Mutating a minibinder against N-acetylglutamate synthase

The target is N-acetylglutamate synthase from a Saprospiraceae bacterium, possibly just one domain of it: MEPIDYHGKIFRSVTNDGPGDVDGETRFFYHQKDHYLWGHYAGGQIQAGVLIGVVEKDSSLKFNYCHYDQRGYKKSGVCHSVPVLKSGRLTMHEEWEWTDGVTGKGTSVLEEIK

The starting design is a 94-residue minibinder: MSKKERFIQVLKLIKDQFKNQFSNGMDEEDLKELDEIFKEIYEEFYDEFDDDEDEEEFDKKMEKIMKELFKKLQKVIDKVKRKRMKRKKKKKKK

In silico complex, binder last:
Amino acid sequence: MEPIDYHGKIFRSVTNDGPGDVDGETRFFYHQKDHYLWGHYAGGQIQAGVLIGVVEKDSSLKFNYCHYDQRGYKKSGVCHSVPVLKSGRLTMHEEWEWTDGVTGKGTSVLEEIK
Amino acid sequence: MSKKERFIQVLKLIKDQFKNQFSNGMDEEDLKELDEIFKEIYEEFYDEFDDDEDEEEFDKKMEKIMKELFKKLQKVIDKVKRKRMKRKKKKKKK
């Protein structure tokens, strides 16, 4: 797979498994410089969120995320996100785990939107 | 929620994440410098947000803001790393 430049990519959630806050209305805005990744997200049950991490040589992502939910509770976690190019569309297959504010772990799939 | 409120929440989240990651290496003056950096970013950009803008316009402003914020934060990171290196050498070295 060719290296992926995540700068300016927008994702939406397609599937979620586990006790997460993300739904189909959540939008993720990714940015990249060199191997550093950052982004912000909002929508659905999420008032505002940020993620910060790194892009690995195989274009997988490792990042920390943190957001306020609609009740104003702050939650944080870690995520490992693996890209898959499928029929010309980019999807991100994620394993996430809460680290603060809540407990639990799960998986999700995000899909790039244009 | 307004775009101004989202901007404020994003800044708070980044500041908290930065403090959590680097708190053991920052003295009182470093923490004050950190607070001033976020205050400067808030004051410089708060009035640029408008609820009439769409998500793409919001994201473009956030990208511009984050470039400036990360540049200022890098200076603090470099200071903290130099302090950690000095402590490791002083603490032990064979």

The site is made mostly of β-strands. The binder's helix 1 lies over target residues Gln47 to Val50, Cys66 to Tyr68 and Lys74, while its helix 3 meets the target's His7, Phe29, His31, Trp38 and His40. All structures and changes in binding here come from computation, with nothing measured. Mutations are always in the binder, and each variant is compared with its parent, the best design so far.

1. What happens with Glu55Lys and Glu63Lys, both in helix 3? The variant ranks far worse. In the parent, Glu55 rests on the target's Phe29, while Glu63 touches His31 and hydrogen-bonds to His7. The variant cannot be placed reliably on the target. Lysine's amine cannot accept a hydrogen bond as glutamate does, but either charge reversal could be responsible.

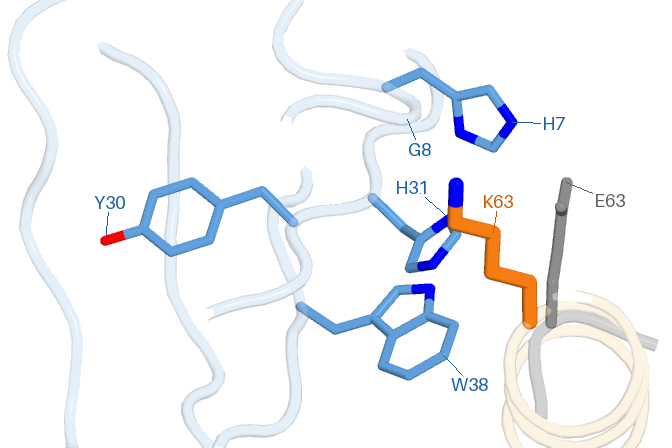
Glu63Lys is overlaid on the parent's pose near target His7, His31 and Trp38, with the old side chain gray, the new one orange and target residues blue. Here and below, any dashes link polar atoms that lie close in one sampled model; the text counts only contacts that most of the models share.

2. How do Gln9Phe in helix 1 and Phe58Leu in helix 3 fare? Predicted binding is far worse. Phe9 keeps the target's Ala48 and Tyr68 and adds His67, but gives up glutamine's hydrogen bond to Gln47. Leu58 falls short of His40, which the phenylalanine touched, and the binder's Leu13 loses His67 and Lys74.

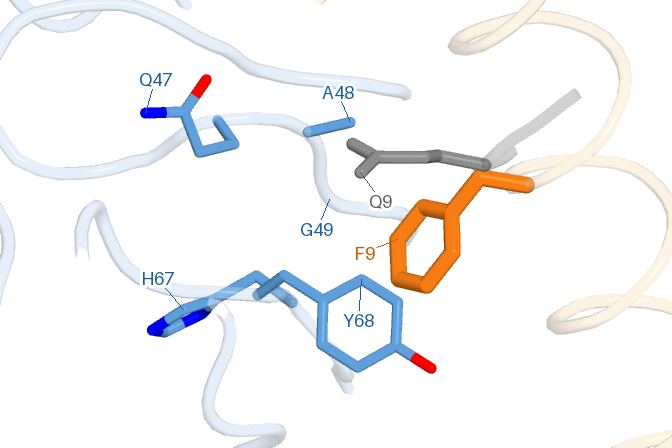
Gln9Phe is shown with target Gln47, Ala48, His67 and Tyr68.

3. What about Asp16Leu in helix 1 with Glu63Gly? This pair ranks far worse. Leu16 still touches the target's Lys74 but cannot form aspartate's salt bridge. Gly63 loses the hydrogen bond to His7 and only grazes His31, and glycine may also loosen the helix. The binder's Gln9 loses its contacts too, which small gains elsewhere apparently cannot offset.

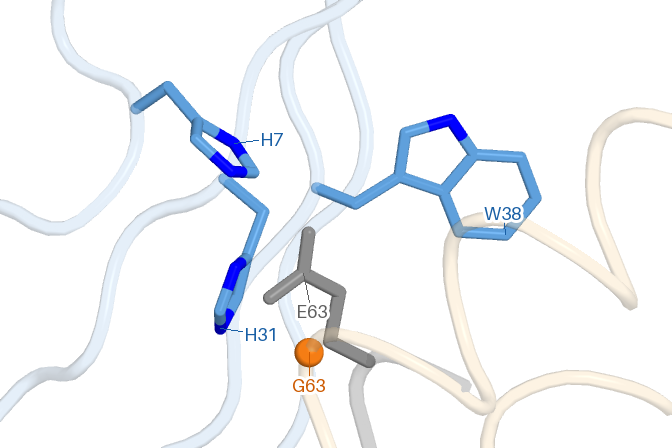
Glu63Gly is shown with target His7, His31 and Trp38.

4. Where do Gln9Met, Leu13Gly and Glu55Gln lead? The variant is predicted to bind far worse, and its position on the target is uncertain. The parent's Gln9 bonds to Gln47 and its Glu55 touches Phe29, while Leu13 fills the middle of helix 1's patch, against target residues including Val50, Cys66 and Tyr68. Removing that hydrophobic side chain is the likeliest cause, though it is not tested alone.

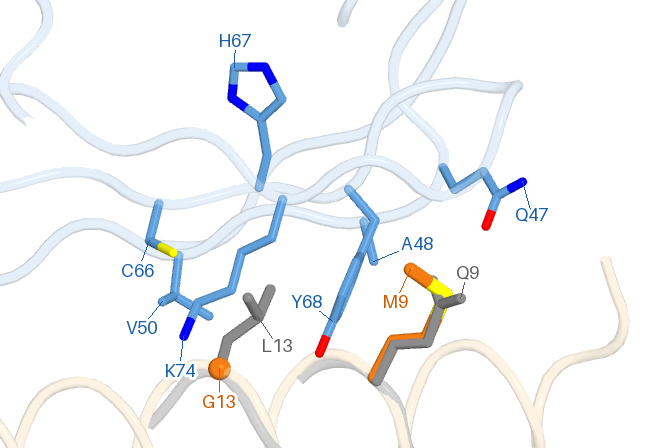
Leu13Gly and Gln9Met are overlaid on the parent's pose near target Gln47, Val50, Cys66 and Tyr68.

5. What comes of Asp16His, Glu63Val and Met66Ala? Together they rank far worse, with no dependable model of the complex. They remove the acids that pair with the target's Lys74 and His7, and shorten the helix 3 side chain lying on Trp38. Any of these losses could matter.

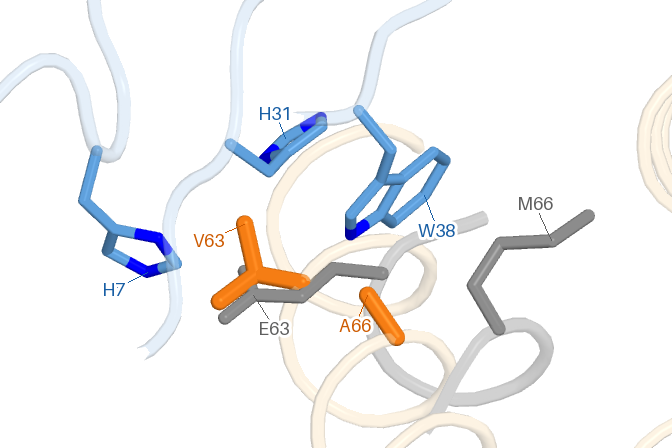
Glu63Val and Met66Ala are shown with target His7, His31 and Trp38.

6. How does the binder respond to Glu55Arg and Glu63Met? It ranks far worse, and no binding position emerges clearly. Arginine reverses the charge beside the target's Phe29, and methionine offers glutamate's length without its carboxylate for His7. Every replacement of Glu63 has accompanied a large drop, though always alongside another mutation.

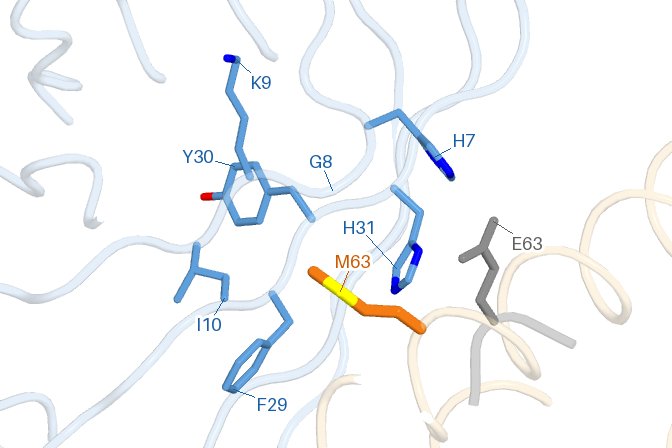
Glu63Met is shown with target His7, Phe29 and His31.

7. What do Arg6Met in helix 1 and Phe58Trp do? The prediction is for far worse binding. In the parent, Arg6 touches the target's Ala42 and Phe58 touches His40. Tryptophan might be too bulky there, but without a trustworthy placement of the variant, the contacts cannot say.

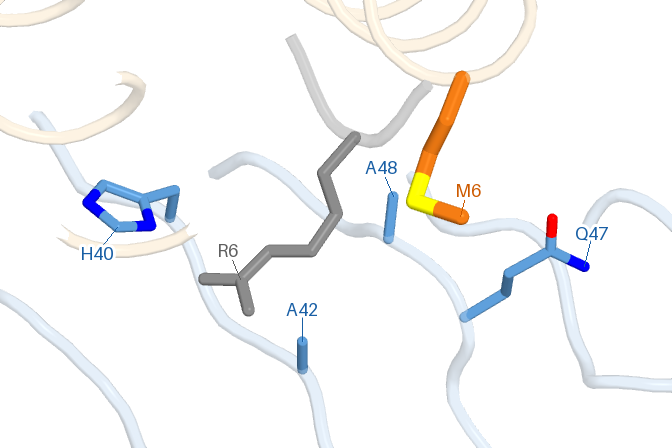
Arg6Met is shown with target His40, Ala42, Gln47 and Ala48.

8. And Phe58Asn with Phe70Leu, both in helix 3? This variant ranks worse. The two phenylalanines lay against the target's His40 and Trp38 respectively, and their smaller replacements only skim those rings. The binder's Asp59 also slips off His40. Broad aromatic side chains probably cover this surface more fully.

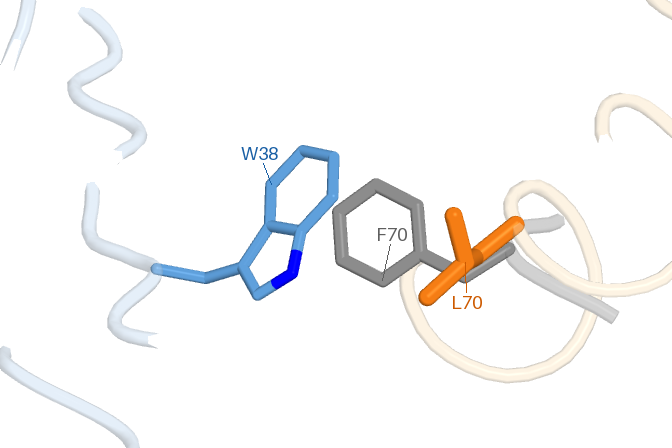
Phe70Leu is shown with target Trp38.

9. What follows from Gln9Met, Val10Ile and Gln21Ile, all in helix 1? The variant is predicted to bind better and becomes the parent. Met9 trades the hydrogen bond to the target's Gln47 for packing against it, keeping Ala48 and Tyr68. Ile10 stays on Val50, and position 21 makes no lasting contact before or after. Elsewhere, the binder's Glu56 gains a salt bridge to Lys114, while its Met62 eases off His40. A more hydrophobic helix face may help, but no single mutation can be credited.

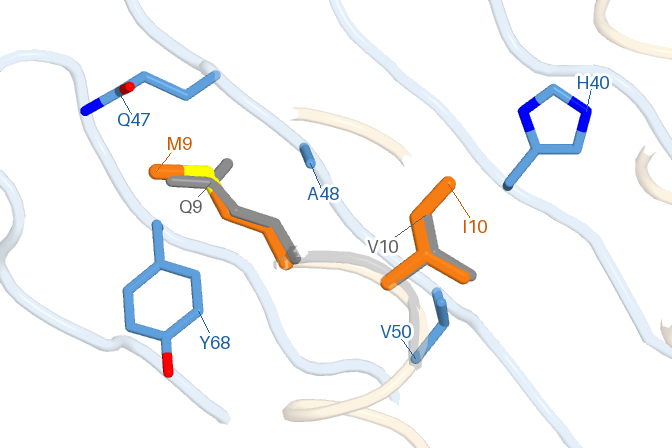
Gln9Met and Val10Ile are shown with target Gln47, Ala48, Val50 and Tyr68.

10. How do Ile14Tyr in helix 1 and Phe58Thr and Met62Tyr in helix 3 compare? They rank worse than the new parent. Tyr14 reaches beyond the target's Val50 to Trp38 and Ile52 and hydrogen-bonds to the Gly39 backbone. Tyr62 settles on His40, which Thr58 leaves. Meanwhile the binder's Ile10 loses Val50, Leu13 loses Lys74 and the Glu56 salt bridge disappears, so the larger rings may win their contacts by displacing others.

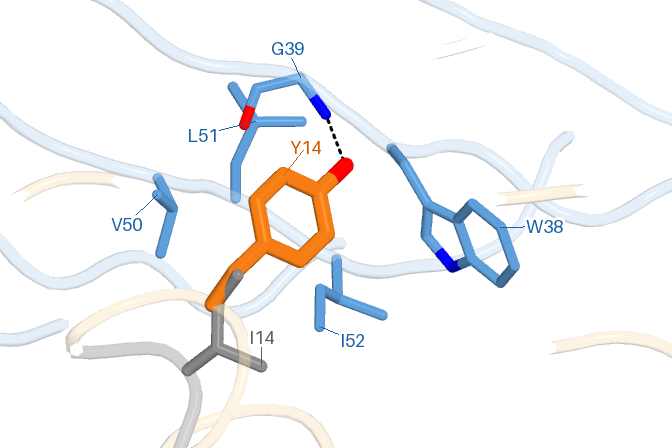
Ile14Tyr is shown with target Trp38, Gly39, Val50 and Ile52.

11. What is the effect of Met1Glu, at the binder's N-terminus, and Glu56Ser in helix 3? The ranking is about the same, so the parent stays. Glu1 only brushes the target's Gln47, where methionine made firmer contact, and Ser56 drops the salt bridge to Lys114. Neither interaction seems to contribute much, perhaps because both involve flexible chain ends.

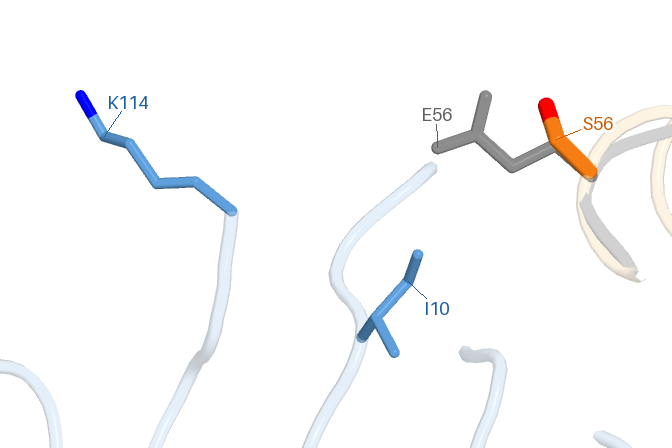
Glu56Ser is shown with target Ile10 and Lys114.

12. What happens with Leu13Gln and Met62Asn? The variant ranks far worse and has no well-defined place on the target. Met62 was only skimming the target's Trp38 and His40, so suspicion falls on position 13. Glutamine there would put a polar amide against the largely nonpolar patch of Val50, Cys66 and Tyr68.

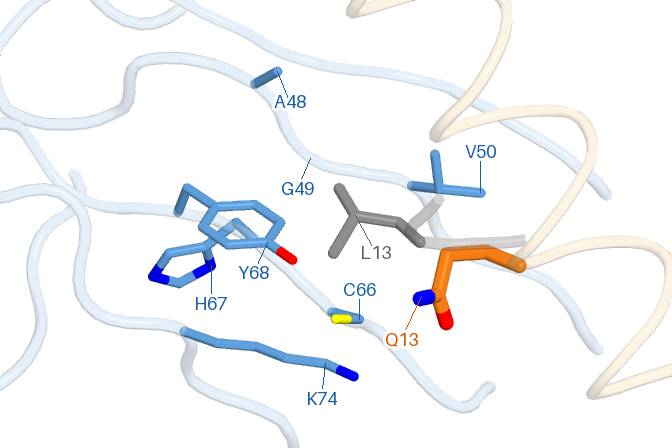
Leu13Gln is shown with target Val50, Cys66, His67 and Tyr68.

13. Where do Ile14Val and Phe22Tyr, both in helix 1, leave the design? It ranks better, and both mutations are carried forward. Val14 keeps the target's Val50, and position 22 remains clear of the interface. The binder's Gln17 gains Ile52, while the Glu56 salt bridge is lost. A smaller residue at 14 may let the helix sit closer, but the contacts explain little of the gain.

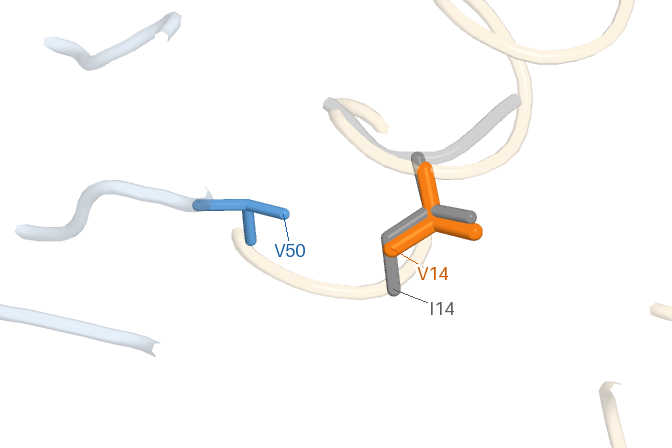
Ile14Val is shown with target Val50.

14. What about Gln17Leu in helix 1 and Gln74Ile in helix 3? Predicted binding is better, making this the next parent. Gln17 touched the target's Ile52 and Cys66; leucine keeps those and adds Val50, Leu51, Asn64 and Tyr65. The binder's Gln74 had no stable partner, whereas Ile74 nestles against Lys33, Tyr36 and Trp38. The binder's Phe18 also gains Ile52, though Arg6 loses contact. Both mutations put hydrocarbon against largely nonpolar surface, which plausibly explains the improvement.

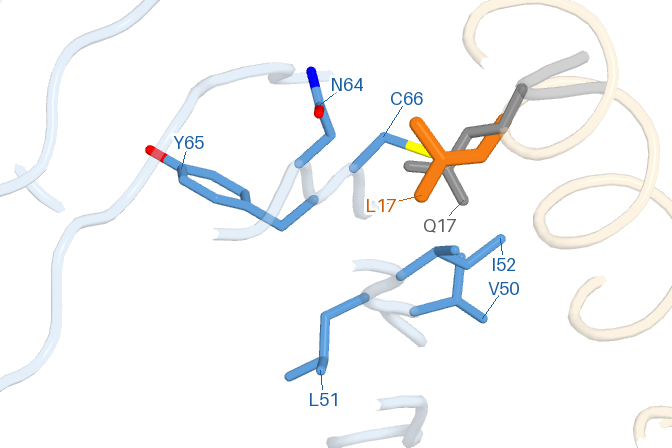
Gln17Leu is shown with target Val50, Leu51, Ile52, Asn64, Tyr65 and Cys66.

15. How do Asp59Leu and Ile74Met, both in helix 3, fare? They rank far worse. Leu59 touches the target's Phe29 as aspartate did, and Met74 keeps Tyr36 and Trp38 but loses Lys33. Hydrogen bonds from the binder's Met66 backbone to Trp38 and from its Asp78 to Tyr36 also vanish, suggesting that helix 3 is less well seated.

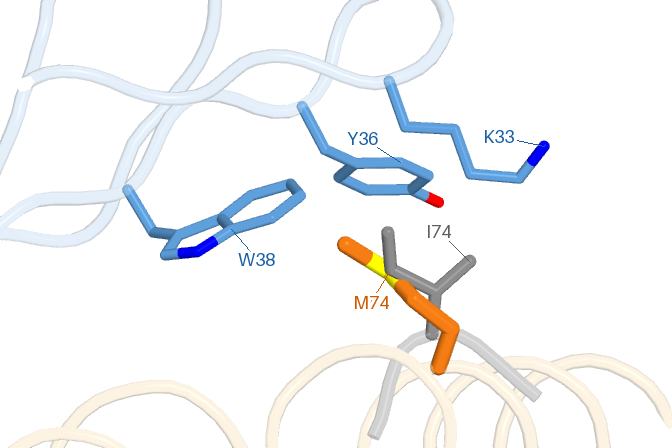
Ile74Met is shown with target Lys33, Tyr36 and Trp38.

16. What does Asp59Leu do together with Phe70Leu? The variant is predicted to bind far worse. Leu59 stays on the target's Phe29, while Leu70 keeps Trp38 but lacks phenylalanine's reach to Ile52. The binder's Met66 again loses its backbone hydrogen bond and its contact with Gly39. That repeat points toward Asp59Leu, although Phe70Leu has also appeared in a worse-ranked variant.

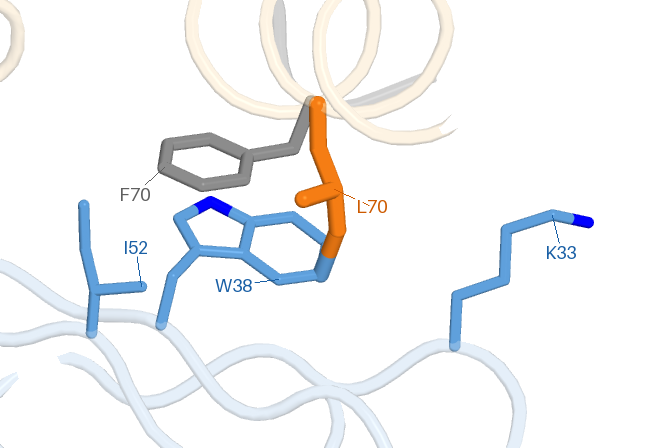
Phe70Leu is shown with target Lys33, Trp38 and Ile52.

17. What comes of Val14Met and, in helix 3, Ile77Phe? The pair ranks far worse. Met14 extends past the target's Val50 to Trp38 and Ile52, and Phe77 touches Tyr36 as isoleucine did. But the binder's Phe70 loses Ile52, Ile74 loses Trp38, and Lys81 loses its hydrogen bond to Tyr36. As with tyrosine, a larger side chain at 14 may crowd its neighbors.

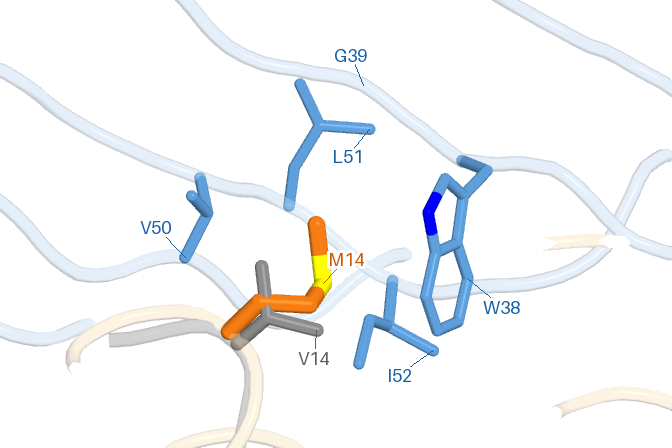
Val14Met is shown with target Trp38, Val50 and Ile52.

18. How does helix 1 respond to Ile10Val, Leu13Lys and Leu17Val? The variant ranks far worse, with no convincing arrangement on the target. The valines shorten side chains that met the target's Ala48 and the patch around Ile52, while lysine brings a charge to Val50, Cys66 and Tyr68. Burying that charge is probably costly, though the effects cannot be separated.

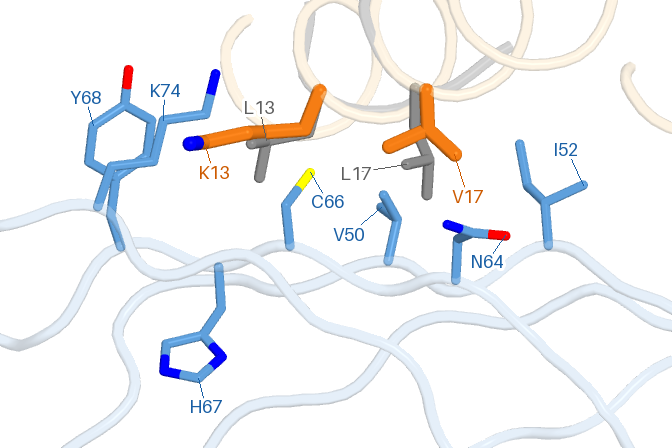
Leu17Val and Leu13Lys are overlaid on the parent's pose near target Val50, Ile52, Cys66 and Tyr68.

19. What happens with Leu13Gly and Ile74Val? Binding is predicted to be far worse. Gly13 loses the target's Ala48 and Tyr68 and hardly reaches Val50 and Cys66. Val74, just one carbon smaller than isoleucine, no longer holds on to Lys33, Tyr36 or Trp38. Both helices give up hydrophobic packing, the likely reason for the drop.

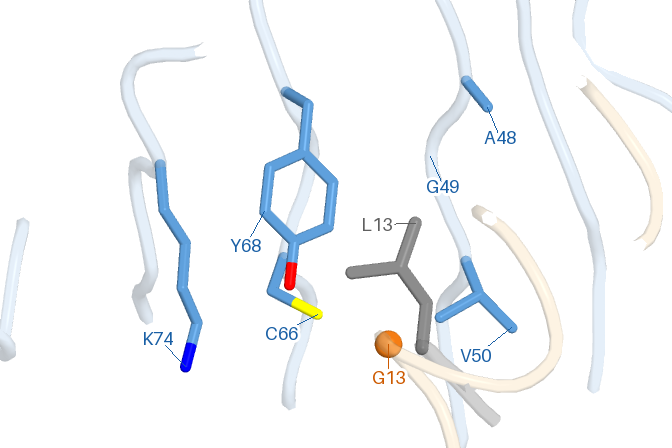
Leu13Gly is shown with target Ala48, Val50, Cys66 and Tyr68.

The best design overall is variant 14, which ranks far better than the start and has a confidently predicted interface. It carries Gln9Met, Val10Ile, Ile14Val, Gln17Leu, Gln21Ile, Phe22Tyr and Gln74Ile: MSKKERFIMILKLVKDLFKNIYSNGMDEEDLKELDEIFKEIYEEFYDEFDDDEDEEEFDKKMEKIMKELFKKLIKVIDKVKRKRMKRKKKKKKK

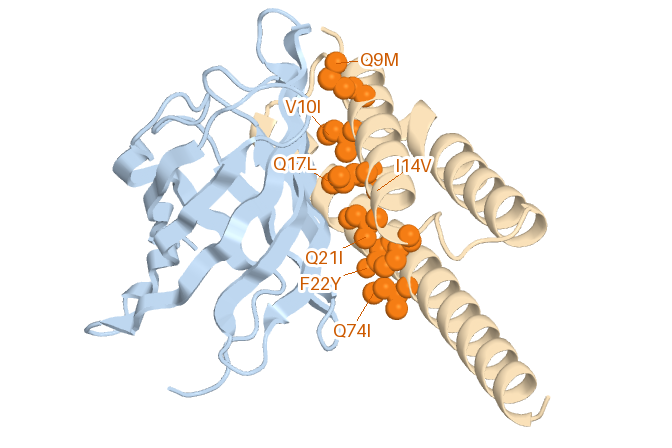
The final complex has the target in pale blue, the binder in pale orange and side chains that differ from the start as orange spheres.

On helix 1, the predictions favor a continuous hydrophobic face. Leu13 and Leu17 form its center, covering the target's Val50, Ile52, Cys66 and Tyr68. Met9 and Ile10 lie at one end by Ala48, and Phe18 and Ile21 at the other by Ile52. Position 14 seems to suit a compact side chain such as valine.

On helix 3, they favor Met66, an aromatic Phe70 and a branched Ile74 around the target's Trp38. Polar residues flank these, with Asp59 and Glu63 by Phe29, and Asp78 and Lys81 hydrogen-bonding to Tyr36.

The predictions argue against glycine, polar or charged residues at 13, bulk at 14, smaller side chains at 70 and 74, and replacing Phe58, Asp59 or Glu63. Since every variant combines mutations, these preferences are inferences. Extra contacts from one side chain are a poor guide when its neighbors lose theirs.